Changing a minibinder against a STAS/SEC14 domain protein

The target is a STAS/SEC14 domain-containing protein from Cytophagales.

Target sequence: MVINFLEDADGSRCTLSFEEADGWLRATWRGHVDAAEAMRGAENYLAQSGPFHCPYLLNDNLALQGSWFDSIEWLERAWLPQALQRGLRYVAHVVQADTRTDILTLSFPAPLVGVLELQLFHHMVEAEEWLRTCQQLA

Starting binder sequence: MSALEEIREIGEEFREYAEEQGISEKVVRVLESYQRSRERSAEEDDDPEFHEWLVVNFEAYGKRLMERYAQ

Predicted structure:
């Protein structure tokens, strides 16, 4: 079920959905997304996700062009604490293999270690499998 | 030792620890799902810096799982 989407003038898009059969929220990114667009999409999650109290987010970056990590400091310091308040506990980031070098240069913040799990996957099926096993812990 | 071999060895150590501590099979399934992903990534790319990240990331995650669910 699509909740909503945000579209920029150049046709780039972030779609937020609830996957009823799987029991997780999904953010789907398409096109050239700059830092401001990434922040607006992350804020949309905060605005829409509360009623779901959903611990699971599948963040699909396979159709993303450009670098999402330009926003990483804001995500770590501002977005993650608020997402935790909405009940988020597990995030599967699905990224293109050619973006992993940029991720290797980043450090995830230690203060949220063990409170929320953010893990990177190069294949959708692995992200989905991981989320399903996490759901079995509930 | 290759990253793939290291990940497998670390995973076996965690599974042995989980059995020893009575940690649920559900937790072990989470670990194993993640391990398969890290092994696939190691097979698809042989960049040494990326391999080092894979091993460190898997070990840190497994340690958090074991600590959280140990009695």
């Amino acid at each position: 079920m699509v909740i909503n989407f945000l579209e920029d003038a150049d046709g780039s898009r972030c779609t937020l959905s609830f996957e009823e059969a799987d029991g997780w929220l999904r953010a789907t990114w398409r096109g050239h997304v700059d830092a401001a667009e990434a922040m607006r999409g992350a804020e949309n999650y905060l605005a829409q996700s509360g009623p779901f109290h959903c611990p699971y987010l599948l963040n699909d970056n396979l159709a993303l062009q450009g670098s999402w990590f330009d926003s990483i400091e804001w995500l770590e310091r501002a977005w993650l604490p608020q997402a935790l308040q909405r009940g988020l506990r597990y995030v599967a980031h699905v990224v293109q293999a050619d973006t992993r070098t940029d991720i290797l240069t980043l450090s995830f913040p230690a203060p949220l270690v063990g409170v929320l799990e953010l893990q990177l996957f190069h294949h959708m099926v692995e992200a989905e499998e991981w989320l399903r096993t996490c759901q079995q812990l509930a | 030792m290759s990253a793939l071999e290291e990940i497998r060895e670390i995973g076996e150590e965690f599974r042995e620890y989980a059995e020893e501590q009575g940690i649920s099979e559900k937790v072990v399934r989470v670990l194993e799902s993640y391990q398969r992903s890290r092994e696939r990534s190691a097979e698809e790319d042989d960049d040494p810096e990326f391999h080092e990240w894979l091993v460190v990331n898997f070990e840190a995650y497994g340690k958090r799982l074991m600590e959280r669910y140990a009695q």

All structures and binding outcomes here are computed, not measured in the lab.

Problem: The binder's Y34, in helix 2, hydrogen-bonds to the target's Q119 and rests against Q119, F121 and W130. Does Y to Q at position 34 make the binder stickier?

Solution: No, it is predicted to be far less sticky. Q34 reaches the same residues but lacks the hydrogen bond. A polar amide is probably a poor cover for this aromatic patch. The starting design remains the parent, the best design so far.

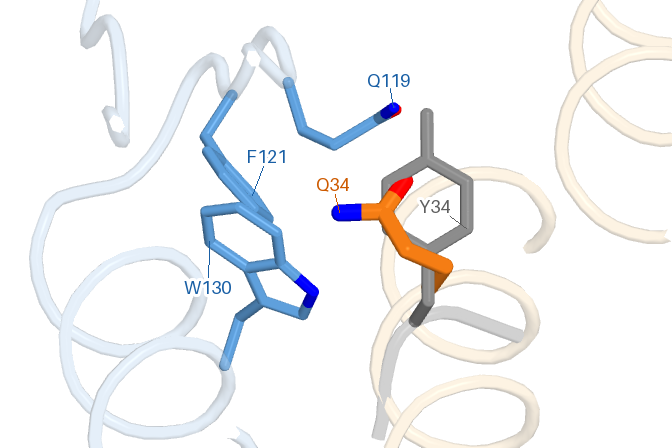
Y to Q at position 34 beside the target's Q119, F121 and W130, with the old side chain gray, the new one orange and target residues blue. The close-ups each come from a single predicted structure, whose polar contacts are dashed; some don't hold up in repeat predictions, and the text doesn't count them.

Problem: In helix 2, K26 grazes the target's Q136 and L137, R38 hydrogen-bonds to its L120 backbone, and E44 to its H123. Would K to T at position 26, R to I at 38 and E to Y at 44 give a stronger or weaker candidate?

Solution: Much weaker, it seems, with no reliable bound structure predicted. Losing the polar contacts may matter, but the changes cannot be judged separately.

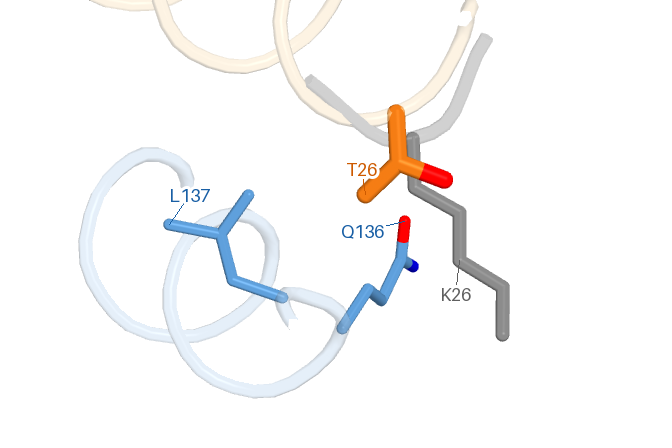
K to T at position 26, with the target's Q136 and L137.

Problem: A70, in the binder's tail, makes no lasting target contact. Could A to L at position 70 weaken the interaction?

Solution: Unlikely; it is predicted to strengthen it, and this design becomes the parent. L70 also stays off the target, so its contacts do not explain the gain. Elsewhere, the binder's S33 moves its hydrogen bond from the target's W130 backbone to T133, and its R68 gains a salt bridge to E117.

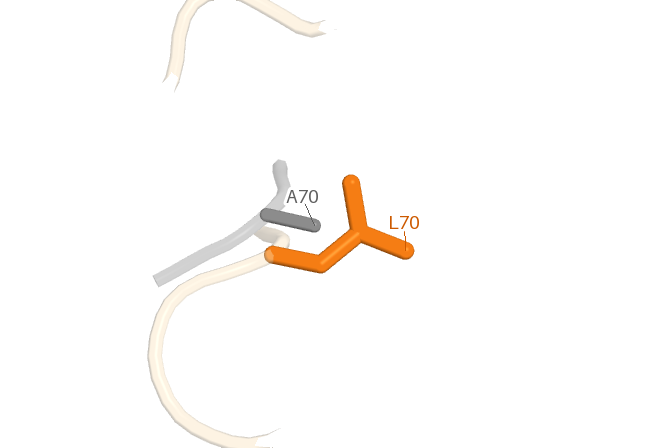
A to L at position 70, with no target residue near enough to draw.

Problem: K26 now hydrogen-bonds to the target's Q136 backbone, D45 in a loop pairs with its R100, and R64 in helix 3 leans on its V113. Does a design with K to V at position 26, D to N at 45 and R to D at 64 outperform the parent?

Solution: No, its predicted binding is far worse. V26 lies against the target's Q136 and L137, N45 loses the salt bridge, and D64 puts a negative charge near E117. Lost attraction and new repulsion may both contribute.

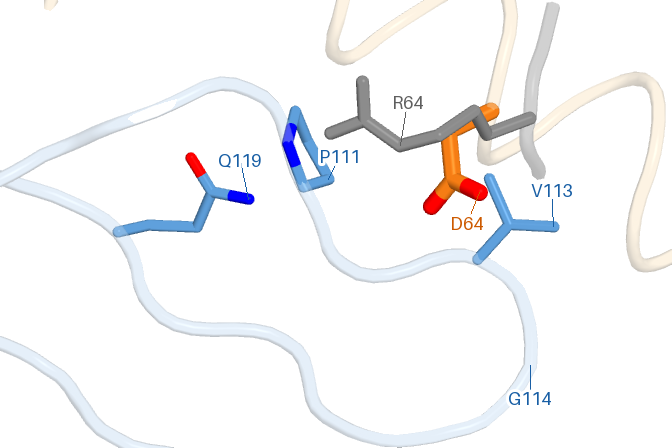
R to D at position 64, with the target's P111, V113, G114 and Q119.

Problem: S33 hydrogen-bonds to the target's T133, Y34 to its Q119, and Y69 in helix 3 touches its L137. Do S to T at position 33, Y to E at 34 and Y to F at 69 make the association less stable?

Solution: Yes, far less stable in the model. Both hydrogen bonds go, while F69 keeps its contact. E34 places a charge against the target's F121, a plausible cost given how glutamine fared, though it is not isolated.

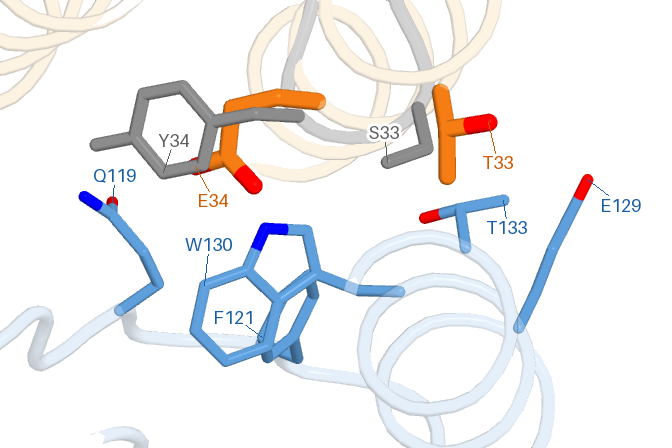
Y to E at position 34 and S to T at 33, with the target's Q119, F121, E129, W130 and T133.

Problem: R36 in helix 2 forms a salt bridge with the target's E129, and E44 hydrogen-bonds to its H123. Y61 in helix 3 lies against its E117 and Q119 and hydrogen-bonds to W130. Do R to H at position 36, E to M at 44 and Y to F at 61 make the binder stickier?

Solution: No, it is predicted to be much less sticky, and its placement becomes uncertain. Each change removes a charge or hydroxyl the parent uses, so any could contribute.

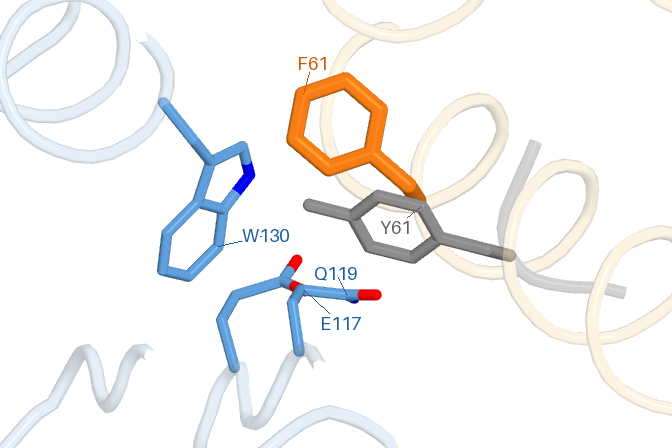
Y to F at position 61, with the target's E117, Q119 and W130.

Problem: Along helix 2, V30 sits against the target's T133, C134 and L137, S33 hydrogen-bonds to T133, and R40 engages its H123 and E126. Would V to L at position 30, S to I at 33 and R to N at 40 give a stronger or weaker candidate?

Solution: A far weaker one, by prediction. L30 and I33 both reach the target's W130, while N40 hydrogen-bonds to E126 but loses the salt bridge and H123. The added bulk may crowd the helices, or arginine's charge and reach may be missed.

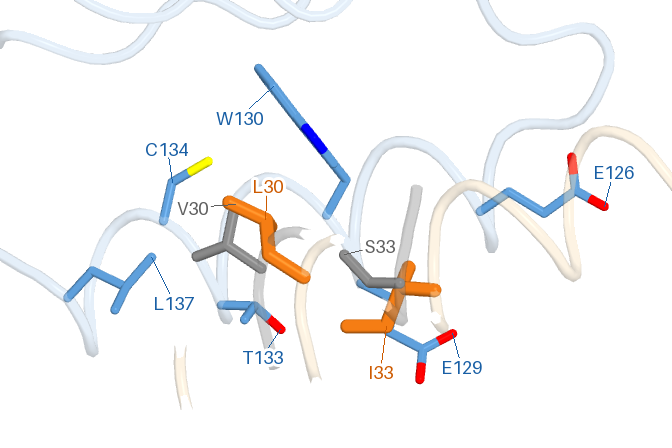
V to L at position 30 and S to I at 33, with the target's E126, E129, W130, T133, C134 and L137.

Problem: Y61 touches the target's E117 and Q119 and hydrogen-bonds to W130. Could Y to F at position 61, alone, weaken the interaction?

Solution: Yes, the model expects a large loss. F61 retains only the target's E117. In this parent, the hydroxyl seems to hold the ring in place.

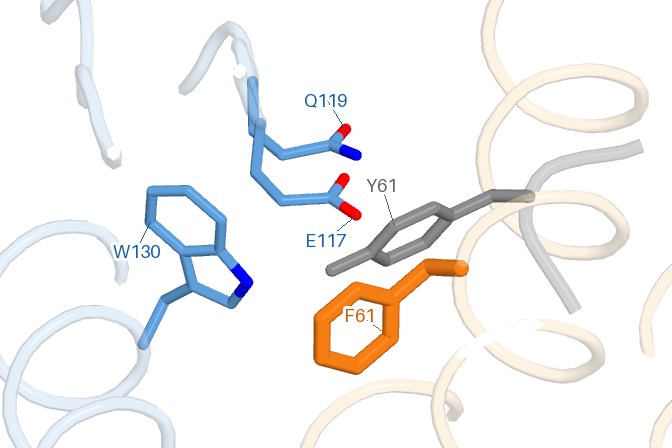
The lone change of Y to F at position 61, with the target's E117, Q119 and W130.

Problem: R40 engages the target's H123 and E126, E44 hydrogen-bonds to H123, and E49 in helix 3 brushes its L104. Does a design with R to G at position 40, E to K at 44 and E to T at 49 outperform the parent?

Solution: No, it falls far behind in predicted binding and finds no dependable pose. Glycine removes a salt bridge and may loosen the helix, while lysine reverses a charge beside the target's H123. Their shares are unknown.

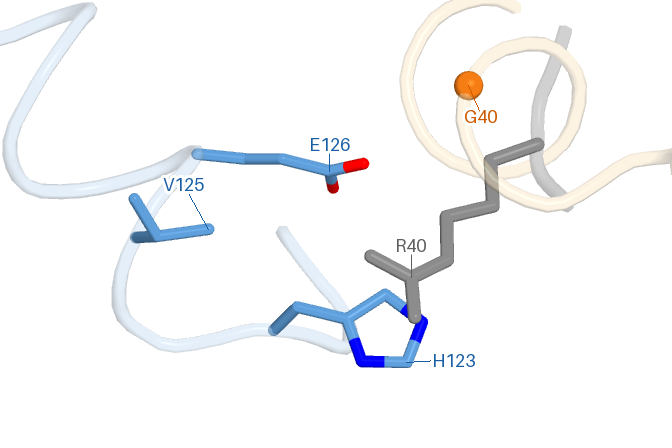
R to G at position 40, with the target's H123, V125 and E126.

Problem: R38 hydrogen-bonds to the target's L120 backbone. Does R to Y at position 38 make the association less stable?

Solution: Yes, much less stable by prediction, with no trustworthy complex. A long, flexible hydrogen-bond donor probably suits this exposed strand better than a rigid ring, which also fits the earlier result with isoleucine.

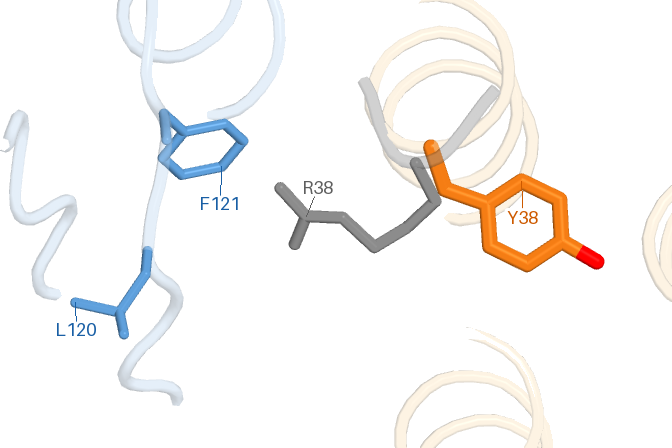
R to Y at position 38, overlaid on the earlier pose, with the target's L120 and F121.

Problem: S41, in helix 2, only skims the target's H122. Does S to M at position 41 make the binder stickier?

Solution: Yes, it is predicted to be stickier and becomes the parent, keeping L70. M41 settles against the target's F121 and H122. Its long nonpolar side chain likely fills space that serine leaves open.

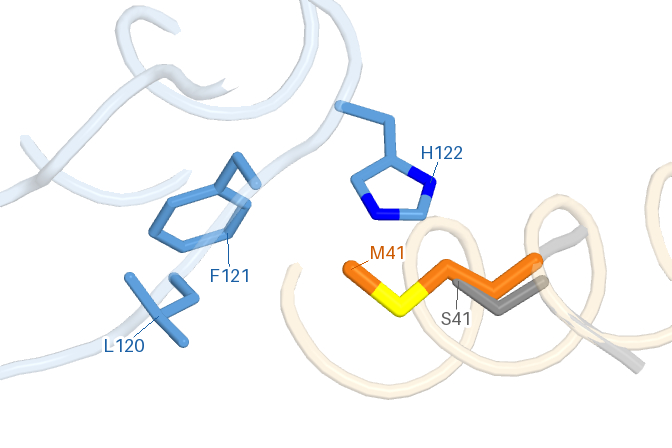
S to M at position 41, with the target's L120, F121 and H122.

Problem: R29 in helix 2 grazes the target's T133, S33 hydrogen-bonds to T133 and touches E129, and R68 in helix 3 hovers near its Y90 and E117. Would R to E at position 29, S to D at 33 and R to H at 68 give a stronger or weaker candidate?

Solution: Far weaker, the model suggests. The binder shifts, none of the new residues holds a contact, and its R36 loses the salt bridge to the target's E129. A more negative binder may be repelled by this acidic surface.

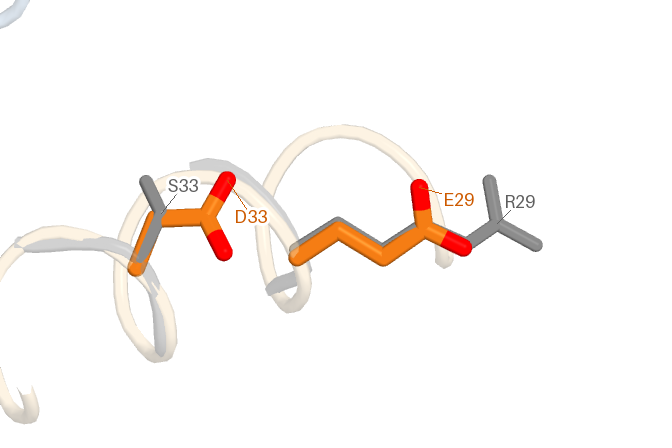
S to D at position 33 and R to E at 29, with the old binder overlaid on the new pose and no target residue near enough to draw.

Problem: W53, in helix 3, rests on the target's I103 and L104. Could W to Q at position 53 weaken the interaction?

Solution: Unlikely; predicted binding stays similar, and the parent is kept. Q53 touches the target's T101, while the binder's F50 and L54 move against L104, perhaps compensating for the lost ring.

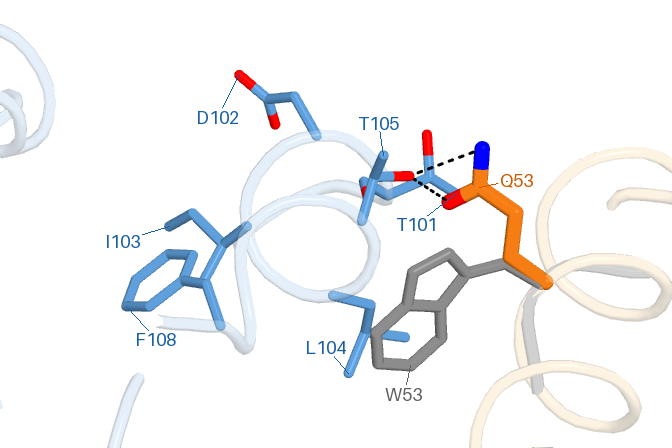
W to Q at position 53, with the target's T101, I103, L104 and their neighbors.

Problem: K26 brushes the target's Q136 and L137, V30 sits against its T133, C134 and L137, and D47 in a loop pairs with its R100. Does a design with K to W at position 26, V to M at 30 and D to E at 47 outperform the parent?

Solution: No, it is predicted to bind far worse, with no convincing pose. Larger side chains may not fit against the target's last helix, as leucine at 30 also hinted, but neither design isolates the cause.

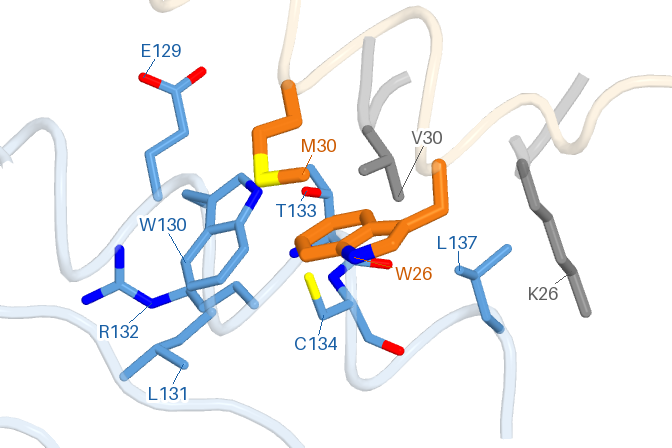
K to W at position 26 and V to M at 30, overlaid on the earlier pose, with target residues including W130, T133, C134 and L137.

Problem: R29 grazes the target's T133, Y34 hydrogen-bonds to its Q119 and touches W130, and Y61 touches Q119 and hydrogen-bonds to W130. Do R to A at position 29, Y to L at 34 and Y to F at 61 make the association less stable?

Solution: No, it is predicted to become more stable, and all three changes enter the parent. A29 stays peripheral, L34 covers the target's Q119 and F121, and F61 lies against E117, Q119 and W130. F61 alone did badly in an earlier parent, so context matters. Leucine may leave the ring room to settle into a shared nonpolar patch, but no single change can be credited.

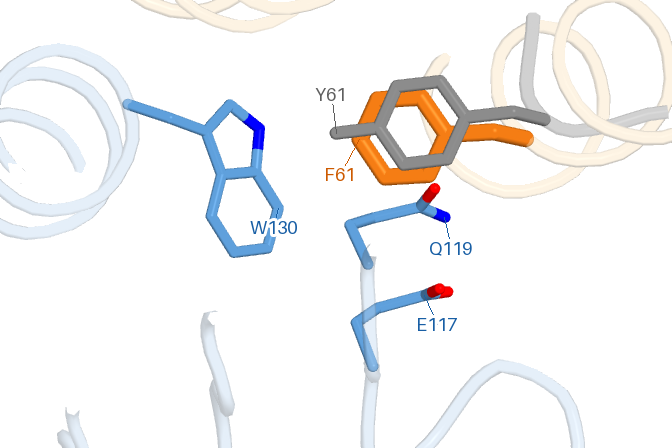
Y to F at position 61, shown with the target's E117, Q119 and W130.

Problem: S37, in helix 2, fits against the target's F121 and E126 and hydrogen-bonds to E126. Does S to V at position 37 make the binder stickier?

Solution: No, far less sticky by prediction, and no reliable pose emerges. Valine cannot make the hydrogen bond, and its branched side chain probably crowds the site.

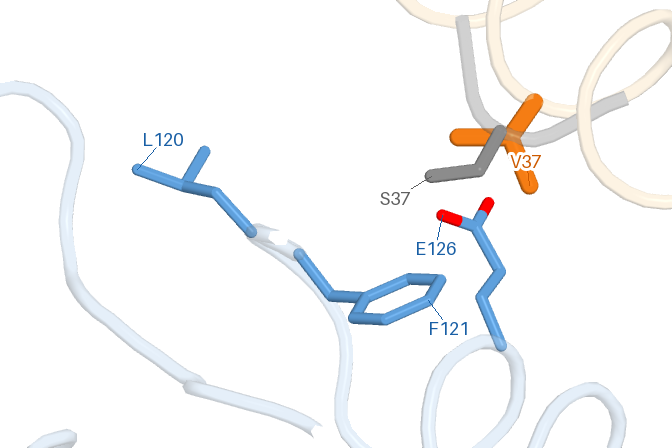
S to V at position 37, overlaid on the earlier pose, with the target's L120, F121 and E126.

Problem: S33 now touches the target's W130 and hydrogen-bonds to its backbone. Would S to A at position 33 give a stronger or weaker candidate?

Solution: Neither; predicted binding seems equivalent, and the parent stays. A33 still touches the target's W130. Small size may matter more than the hydroxyl, consistent with the poor designs carrying threonine, isoleucine or aspartate here.

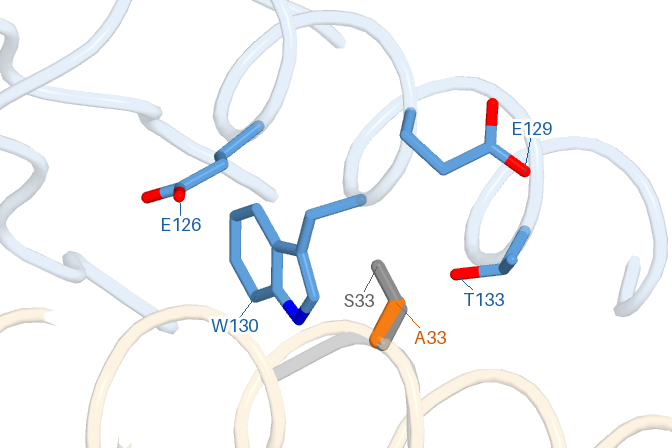
S to A at position 33, with the target's E126, E129, W130 and T133.

Problem: L34 covers the target's Q119 and F121, E44 hydrogen-bonds to its H123, and F50 in helix 3 rests on its R100 and L104. Could L to E at position 34, E to K at 44 and F to E at 50 weaken the interaction?

Solution: Yes, a large loss is predicted, and the binder's placement is unresolved. Charges replace nonpolar contacts and the charge at 44 is reversed; any of these could be responsible.

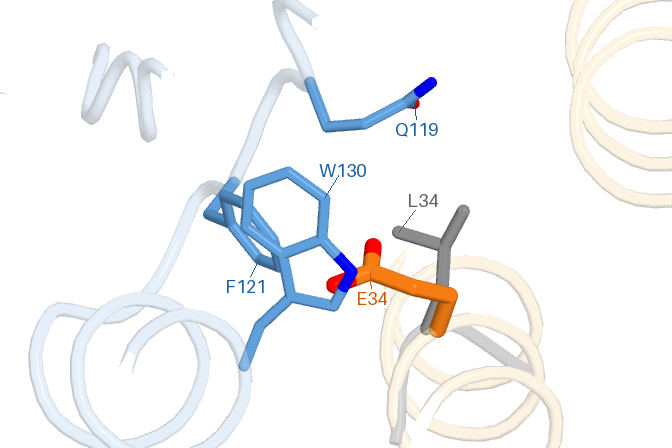
L to E at position 34, overlaid on the earlier pose, with the target's Q119, F121 and W130.

The best design carries A29, L34, M41, F61 and L70, and is predicted to bind far better than the start.

Final binder sequence: MSALEEIREIGEEFREYAEEQGISEKVVAVLESLQRSRERMAEEDDDPEFHEWLVVNFEAFGKRLMERYLQ

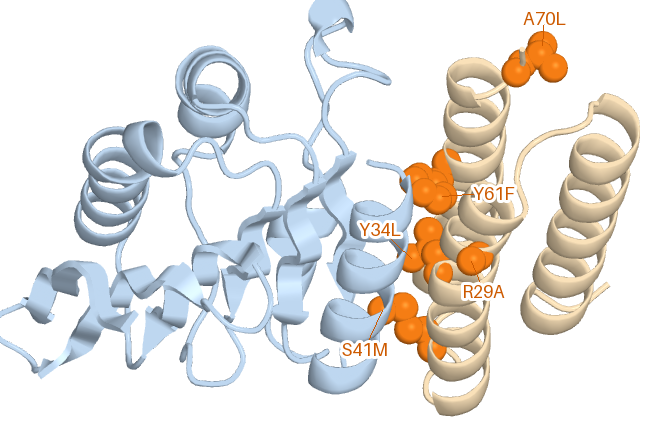
The final complex, with the target pale blue, the binder pale orange and side chains that differ from the start as orange spheres.

The predictions favor nonpolar cover over the target's Q119, F121 and W130, supplied by the binder's L34 and F61 together, with M41 extending it to H122. They favor close packing along the target's last helix: valine at 30, serine or alanine at 33, and serine at 37 to hydrogen-bond with E126. Position 53 tolerates glutamine, and leucine at 70 helps for unclear reasons.

Around this core, they favor keeping the binder's R38 on the target's L120 backbone, R36 on E129, R40 on E126, R64 near E117, E44 on H123 and D45 on R100, although only R38 is tested alone. They disfavor glutamine or glutamate at 34, phenylalanine at 61 as a lone change beside Y34, valine at 37 and tyrosine at 38. On evidence from combined changes only, they also disfavor extra bulk at 30 or 33 and new negative charge near the target's glutamates.